Antibody Fv variants against a bacterial cytochrome c

The target is cytochrome c from Burkholderiales: MPRFRLRTVRWYGIVLGGGALLLPCAFAQAQTPDPAQLAEGKLLFQKQANPACATCHTLKDAGSTGAIGPNLDDTGPSKDDIRGVLHSGLGAMPQFDDHLSKDQIDALVNYVFWATHPH

The starting Fv is: VH: EVQLVQSGAEVKKPGSSVKVSCKASGYTSRIYIDSWVRQAPGQGLEWMGVIVPLFRFTNYAQKFQGRVTITADESTSTAYMELSSLRSEDTAVYYCAREVASGGTSKIYWGQGTLVTVSS VL: NFMLTQPHSVSESPGKTVTISCTRSSGSITDNPVQWYQQRPGSAPTTVIYENSKRMSGVPDRFSGSIDSSSNSASLTISGLKTEDEADYYCQSWPFYSDSMVFGGGTKLTVL

The two are predicted to dock like this:
Amino acid sequence: MPRFRLRTVRWYGIVLGGGALLLPCAFAQAQTPDPAQLAEGKLLFQKQANPACATCHTLKDAGSTGAIGPNLDDTGPSKDDIRGVLHSGLGAMPQFDDHLSKDQIDALVNYVFWATHPH
Amino acid sequence: EVQLVQSGAEVKKPGSSVKVSCKASGYTSRIYIDSWVRQAPGQGLEWMGVIVPLFRFTNYAQKFQGRVTITADESTSTAYMELSSLRSEDTAVYYCAREVASGGTSKIYWGQGTLVTVSS
Amino acid sequence: NFMLTQPHSVSESPGKTVTISCTRSSGSITDNPVQWYQQRPGSAPTTVIYENSKRMSGVPDRFSGSIDSSSNSASLTISGLKTEDEADYYCQSWPFYSDSMVFGGGTKLTVL
């Protein structure tokens, strides 16, 4: 018996591409972020980002009162909007991707989104 | 490409108001600053104020505080600058300058300018 | 706030190189990005350099921007001058703590 029976197994795995098992409406779940990630994002906002976000921005949850930049409590930015500004900079606000890790950016994005929306 | 089109030239009497529009096209980013800059005849560029629509943030140069109002309509990608209590020294070309953040950079684009003439 | 100081005018012959300076009065030139705008007579400004040294799309590579922390200045250099380069040139930056644009006074470039 030749050892080519693997061709049969190949067909079995491909045919059932699970597209039909996905419910289009179910994937829009609002997710509560990991509390550890929120704590990391808050600490980055308050102190560990360089410059610290709290220096320039007001955000009630963080206890910051900076008035150099926008008051973030007055806004409802999407996660993509927050990430975009951190990536590109805007006016006097610097880019952060050049010195924060992906996990640090994710934590900061999730924290700011959580702190600026009902929860 | 990014284009900013401003409303047409206006002739105004002292004491009246003017509202200039600036409509953007050719980009999809919601991350932008709209600044207003004027240039009196033979003079340099003078910053008037800014709106950052994403953050509902405005800031005005002290010289124009109380006379200028900058607003935005994100549904039409249009910003507005209104200057009240016009004087002859407000005769200038008014520009919108828009900084658009996309792809890890931000770039500034200029409208064609709107001449506002204030005369009796 | 700070001031950006430019020479009032510069001139040079076609084919030559000119450098326009932009000196920051307080704080560091490296604190915020510097832009350069070209304004031809009767026209709106257009961006030629952004983020200190990056050329806008369609700007010839004979235009270059640089910054020098030791003199606290930015420079626009135009090599291979053409008569079409005759324009007013403005540098611009921001204070670290503000979205207010700070413009240089402008430099009139004449190509003789």

Numbering runs sequentially along each chain, without an antibody scheme. Antibody residues carry the prefix VH or VL; residues without one belong to the target.

The site combines helical residues, including L72, D74, D81 and V85, with the loop stretches A67 to P70 and G89 to A92. In the starting complex, CDR-H1 lies against the helix bearing D81, and CDR-H2 covers a largely nonpolar patch around P70 and L72. CDR-H3 hydrogen bonds to H87, S88 and G91, while CDR-L3 meets P51, I68, G91 and A92. All structures and outcomes here are computed rather than measured, with each effect judged by comparing predicted interfaces.

1. VH G103D leaves predicted binding about the same. This CDR-H3 glycine only grazes H87 and S88, as does the aspartate, so the added charge appears to find no partner. The starting design remains the running best.

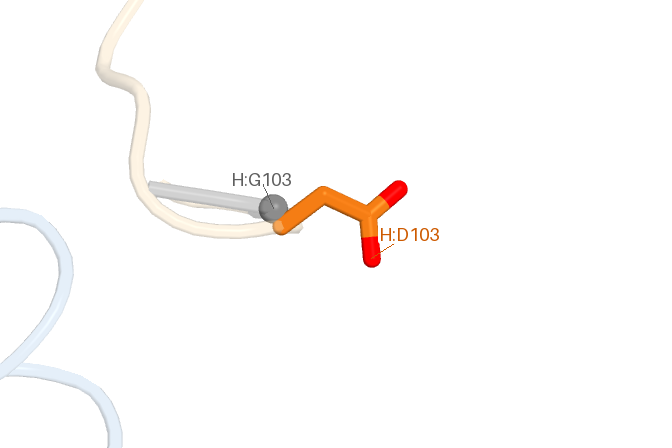
VH G103D is shown with the old side chain gray and the new one orange; target residues, blue in the close-ups, are too distant to be drawn here. In every panel, a dashed line is a polar contact in that particular model; the text goes by what most predictions agree on, which may be fewer bonds.

2. VH F55L + VH F57Y is predicted to impair binding and is set aside. In CDR-H2, VH F55 rests against P70, L72, T75 and V85, and VH F57 also touches P70. The variant removes one ring and adds a hydroxyl to the other. It cannot be placed reliably on the target, so its contacts are unknown, and this round cannot assign the loss to either mutation.

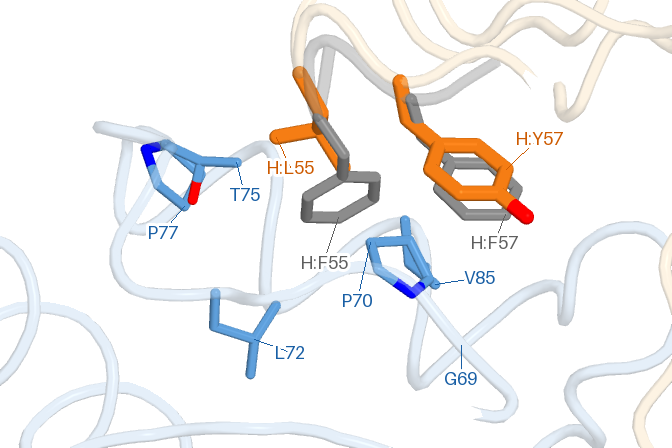
VH F55L + VH F57Y is overlaid on the earlier pose, beside G69, P70, L72, T75, P77 and V85.

3. With VH F57S, predicted binding is weaker. Aromatic rings stack well against proline, and a small polar serine probably cannot replace the phenylalanine on P70, although the variant's position is too uncertain to confirm this. VH F57 stays.

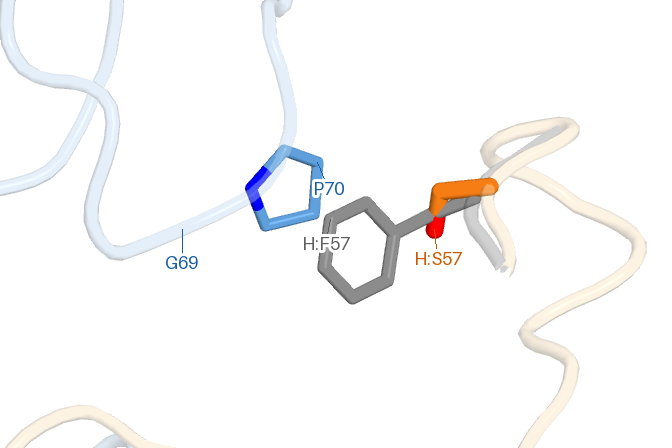
VH F57S is overlaid on the earlier pose, next to G69 and P70.

4. VH F55D is predicted to be damaging and is dropped. No dependable arrangement of the complex emerges. A likely explanation is that aspartate gives up the ring's contact with P70, L72, T75 and V85 while bringing a charge that is costly to bury there.

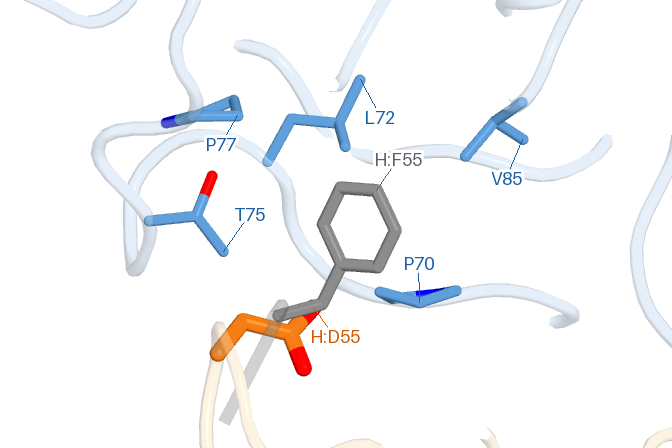
VH F55D is overlaid on the earlier pose, among P70, L72, T75, P77 and V85.

5. VH G103H is predicted to be tolerated. Glycine lies at the edge of contact with H87 and S88, and histidine brushes only H87. Elsewhere, VH F57 gains contact with G69, without evident benefit. Having accepted both an acid and a ring, VH position 103 seems peripheral. The running best is unchanged.

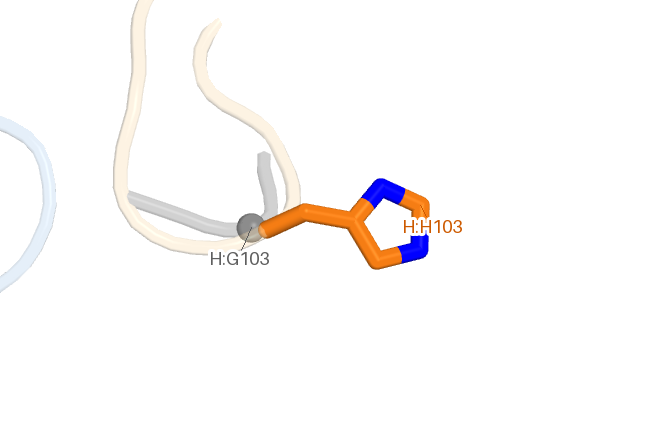
VH G103H is shown with no target residue near enough to draw.

6. VH R30N gives weaker predicted binding. The CDR-H1 arginine forms a salt bridge with D81, which the shorter, neutral asparagine cannot make. Losing that charge pair is the plausible cause, though the variant has no trustworthy modelled placement. Arginine is retained.

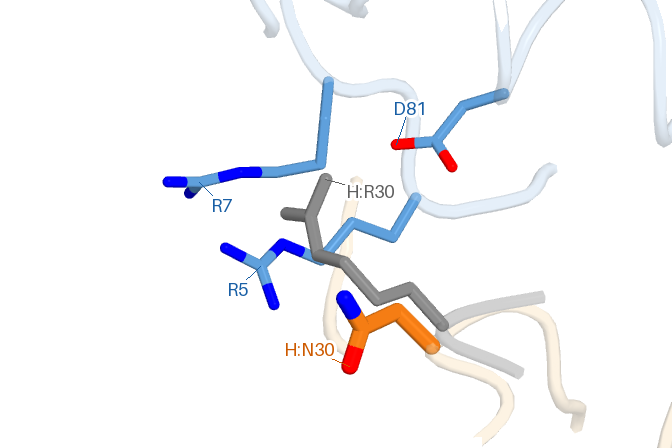
VH R30N is shown with target residues R5, R7 and D81.

7. With VL P95D, predicted binding is much stronger, and the variant becomes the running best. Both proline and aspartate merely skim A92, so direct contact does not explain the gain. Elsewhere, VL F96 now meets C56 and VH F57 meets G69, while VL Y97 loses its packing against I68. Because proline restricts the backbone, replacing it may let CDR-L3 settle differently.

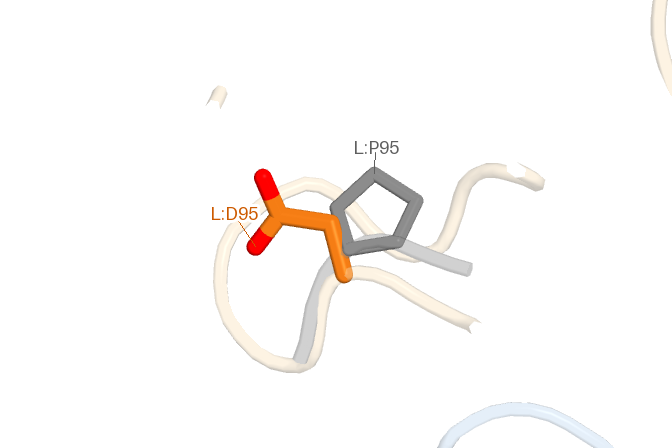
VL P95D is shown with no target residue within drawing range.

8. VL D99N is predicted to improve binding and is carried forward. In the running best, this CDR-L3 aspartate makes only glancing contact with I68, G69 and A92. Asparagine lies against I68 and hydrogen bonds to its backbone. The two side chains are similar in size, but the amide is neutral and can donate a hydrogen bond, which probably suits an exposed loop backbone.

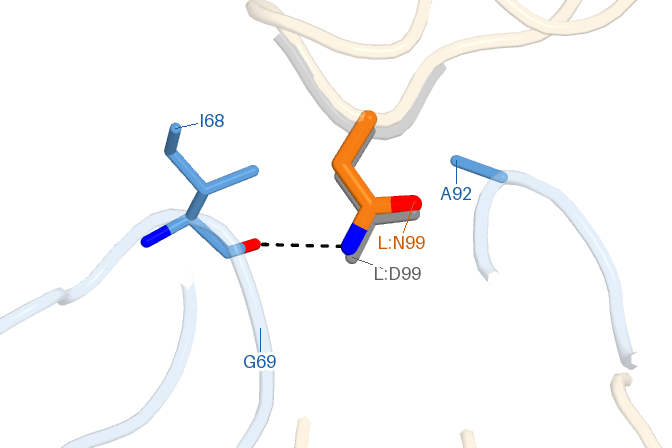
VL D99N is shown beside I68, G69 and A92.

9. VH S102H makes little difference to predicted binding and is not kept. Serine and histidine alike scarcely reach S88, so the larger side chain appears to add no useful surface to CDR-H3.

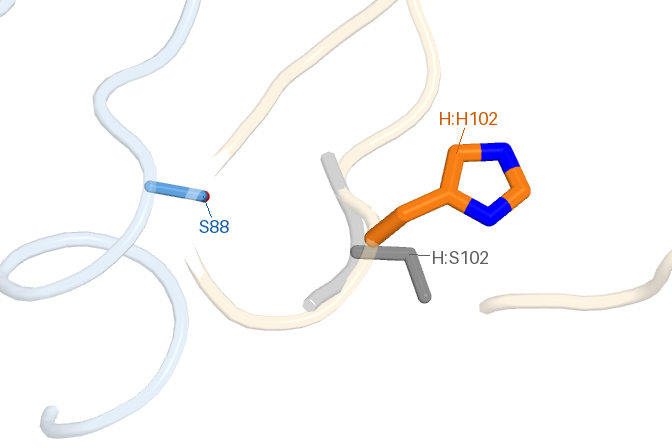
VH S102H is shown near S88.

10. VL W94I is predicted to be severely damaging, and tryptophan stays. Both side chains lie against G91 and A92, and VL N99 even gains contact with A92, so the contact partners do not account for the loss. Shape may matter: glycine leaves the backbone open to a flat ring, which a branched isoleucine would cover less well.

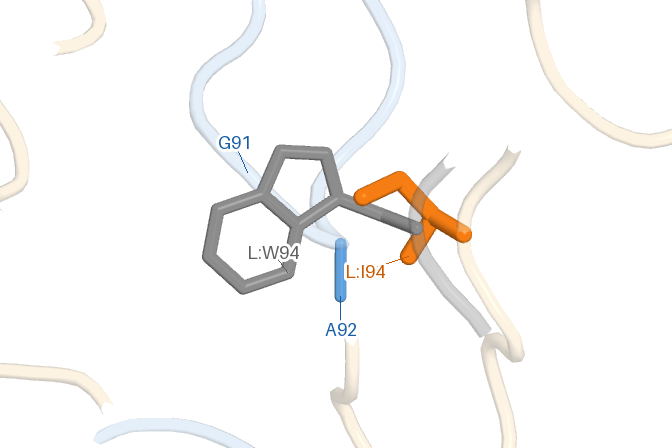
VL W94I is shown against G91 and A92.

11. VH V52D + VL N32L is predicted to be advantageous, and both mutations enter the running best. In CDR-L1, the asparagine has no consistent partner, whereas leucine settles against the nonpolar A92 and P94. In CDR-H2, valine grazes L90, and aspartate grazes P70 and L90. Elsewhere, VL N99 gains contact with A92, VH I31 loses L90, and VH G104 loses a backbone hydrogen bond to Q95. The leucine's new packing is a plausible source of the gain, but neither mutation is tested alone.

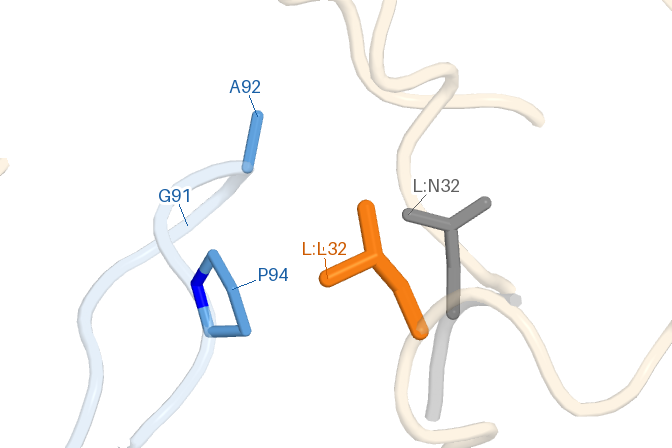
VL N32L is shown with G91, A92 and P94.

12. With VH F55I, predicted binding is far weaker, so phenylalanine remains. The ring at this stage spans P70, L72, T75 and P77; isoleucine reaches only P70 and T75. Also lost are the hydrogen bond from VH R56 to the D74 backbone and the contacts of VH F57 with I68 and VL N99 with A92. Taken with rounds 2 and 4, this suggests that the patch needs the breadth of a ring as well as hydrophobicity.

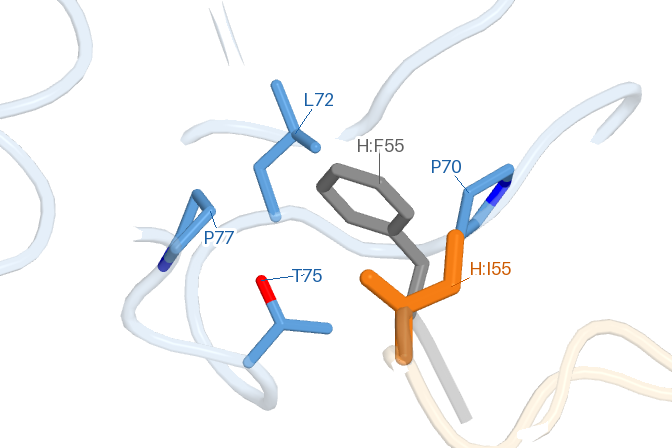
VH F55I is shown among P70, L72, T75 and P77.

13. VH F57Y + VL W94Y is predicted to be tolerated, leaving the running best in place. VH Y57 preserves contact with I68, G69 and P70 and adds a hydrogen bond to the I68 backbone. VL Y94 still covers G91 and A92, though VL N99 loses A92. Both positions seem to accept another aromatic residue. This points toward VH F55L as the liability in round 2, although the surrounding sequence differs.

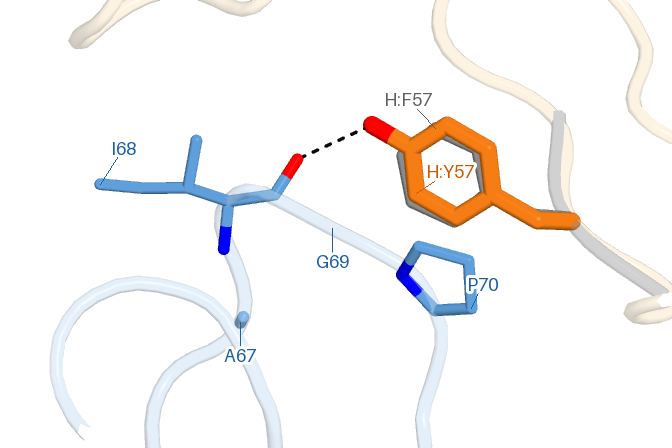
VH F57Y is shown alongside A67, I68, G69 and P70.

14. VL W94Y + VL Y97G leaves predicted binding essentially level and is not adopted. Tyrosine again takes over the tryptophan's contacts with G91 and A92, supporting the idea that isoleucine lacks the necessary ring. VL Y97 hardly touches I68, and the same holds for glycine, so that side chain appears dispensable. VH G104 regains its backbone bond to Q95, while VL N99 loses A92.

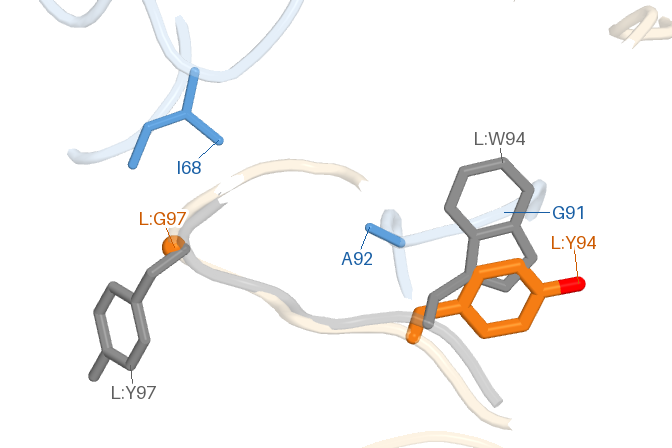
VL W94Y + VL Y97G is shown with I68, G91 and A92.

15. VH I31L + VL N99S is predicted neither to improve nor to impair binding, and the running best stands. Leucine keeps the isoleucine's contacts with D81 and G84 and adds V85. Serine keeps the asparagine's bond to the I68 backbone but loses A92, while VL F96 gains P94. Small effects may cancel, and the result fits a preference for a neutral hydrogen bond donor at VL position 99.

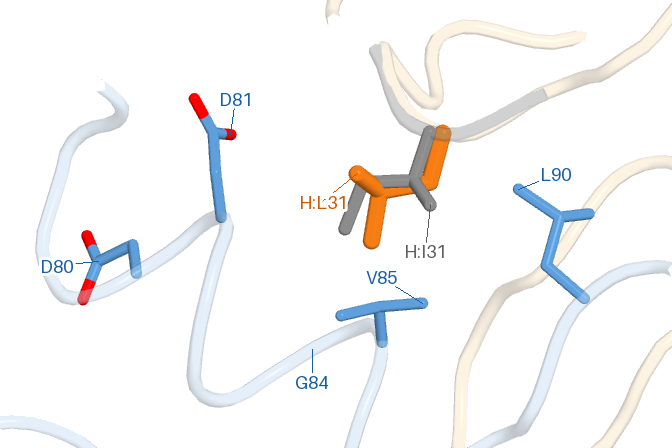
VH I31L is shown with D80, D81, G84, V85 and L90.

16. VH T105Y has a neutral predicted effect and is not retained. Threonine and tyrosine both hydrogen bond to S88 through their own backbone, which probably explains why the side chain matters little.

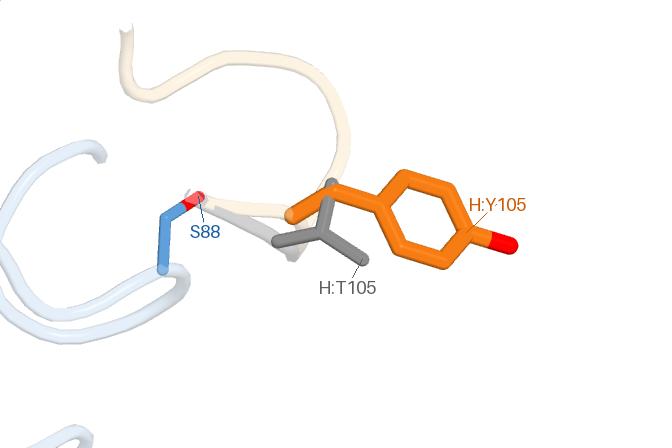
VH T105Y is shown next to S88.

The best design overall carries VH V52D + VL N32L + VL P95D + VL D99N. Its interface is modelled with confidence, and its predicted binding is much stronger than that of the starting Fv.

Its sequence is: VH: EVQLVQSGAEVKKPGSSVKVSCKASGYTSRIYIDSWVRQAPGQGLEWMGVIDPLFRFTNYAQKFQGRVTITADESTSTAYMELSSLRSEDTAVYYCAREVASGGTSKIYWGQGTLVTVSS VL: NFMLTQPHSVSESPGKTVTISCTRSSGSITDLPVQWYQQRPGSAPTTVIYENSKRMSGVPDRFSGSIDSSSNSASLTISGLKTEDEADYYCQSWDFYSNSMVFGGGTKLTVL

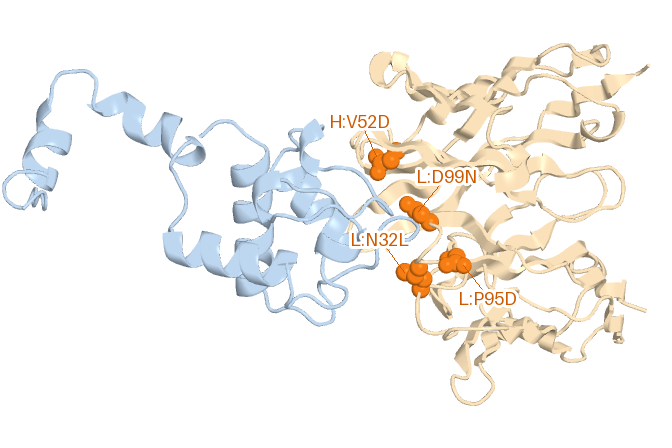
The whole final complex is shown with the target pale blue, the Fv pale orange and the side chains that differ from the start as orange spheres.

For this target, the predictions favor aromatic side chains at three positions: phenylalanine at VH 55 over P70, L72, T75 and P77; phenylalanine or tyrosine at VH 57 along I68 to P70; and tryptophan or tyrosine at VL 94 against G91 and A92. They also favor VH R30 paired with D81, a neutral donor at VL 99 for the I68 backbone, and aspartate over proline at VL 95. VL L32, lying on A92 and P94, is favored in combination with VH D52.

The changes to avoid, by the same predictions, are replacing any of the three rings with an aliphatic or small polar residue and removing the charge at VH 30. Larger side chains at VH 102, VH 103 and VH 105 are expected to add little, since these positions meet the target only lightly or through the backbone.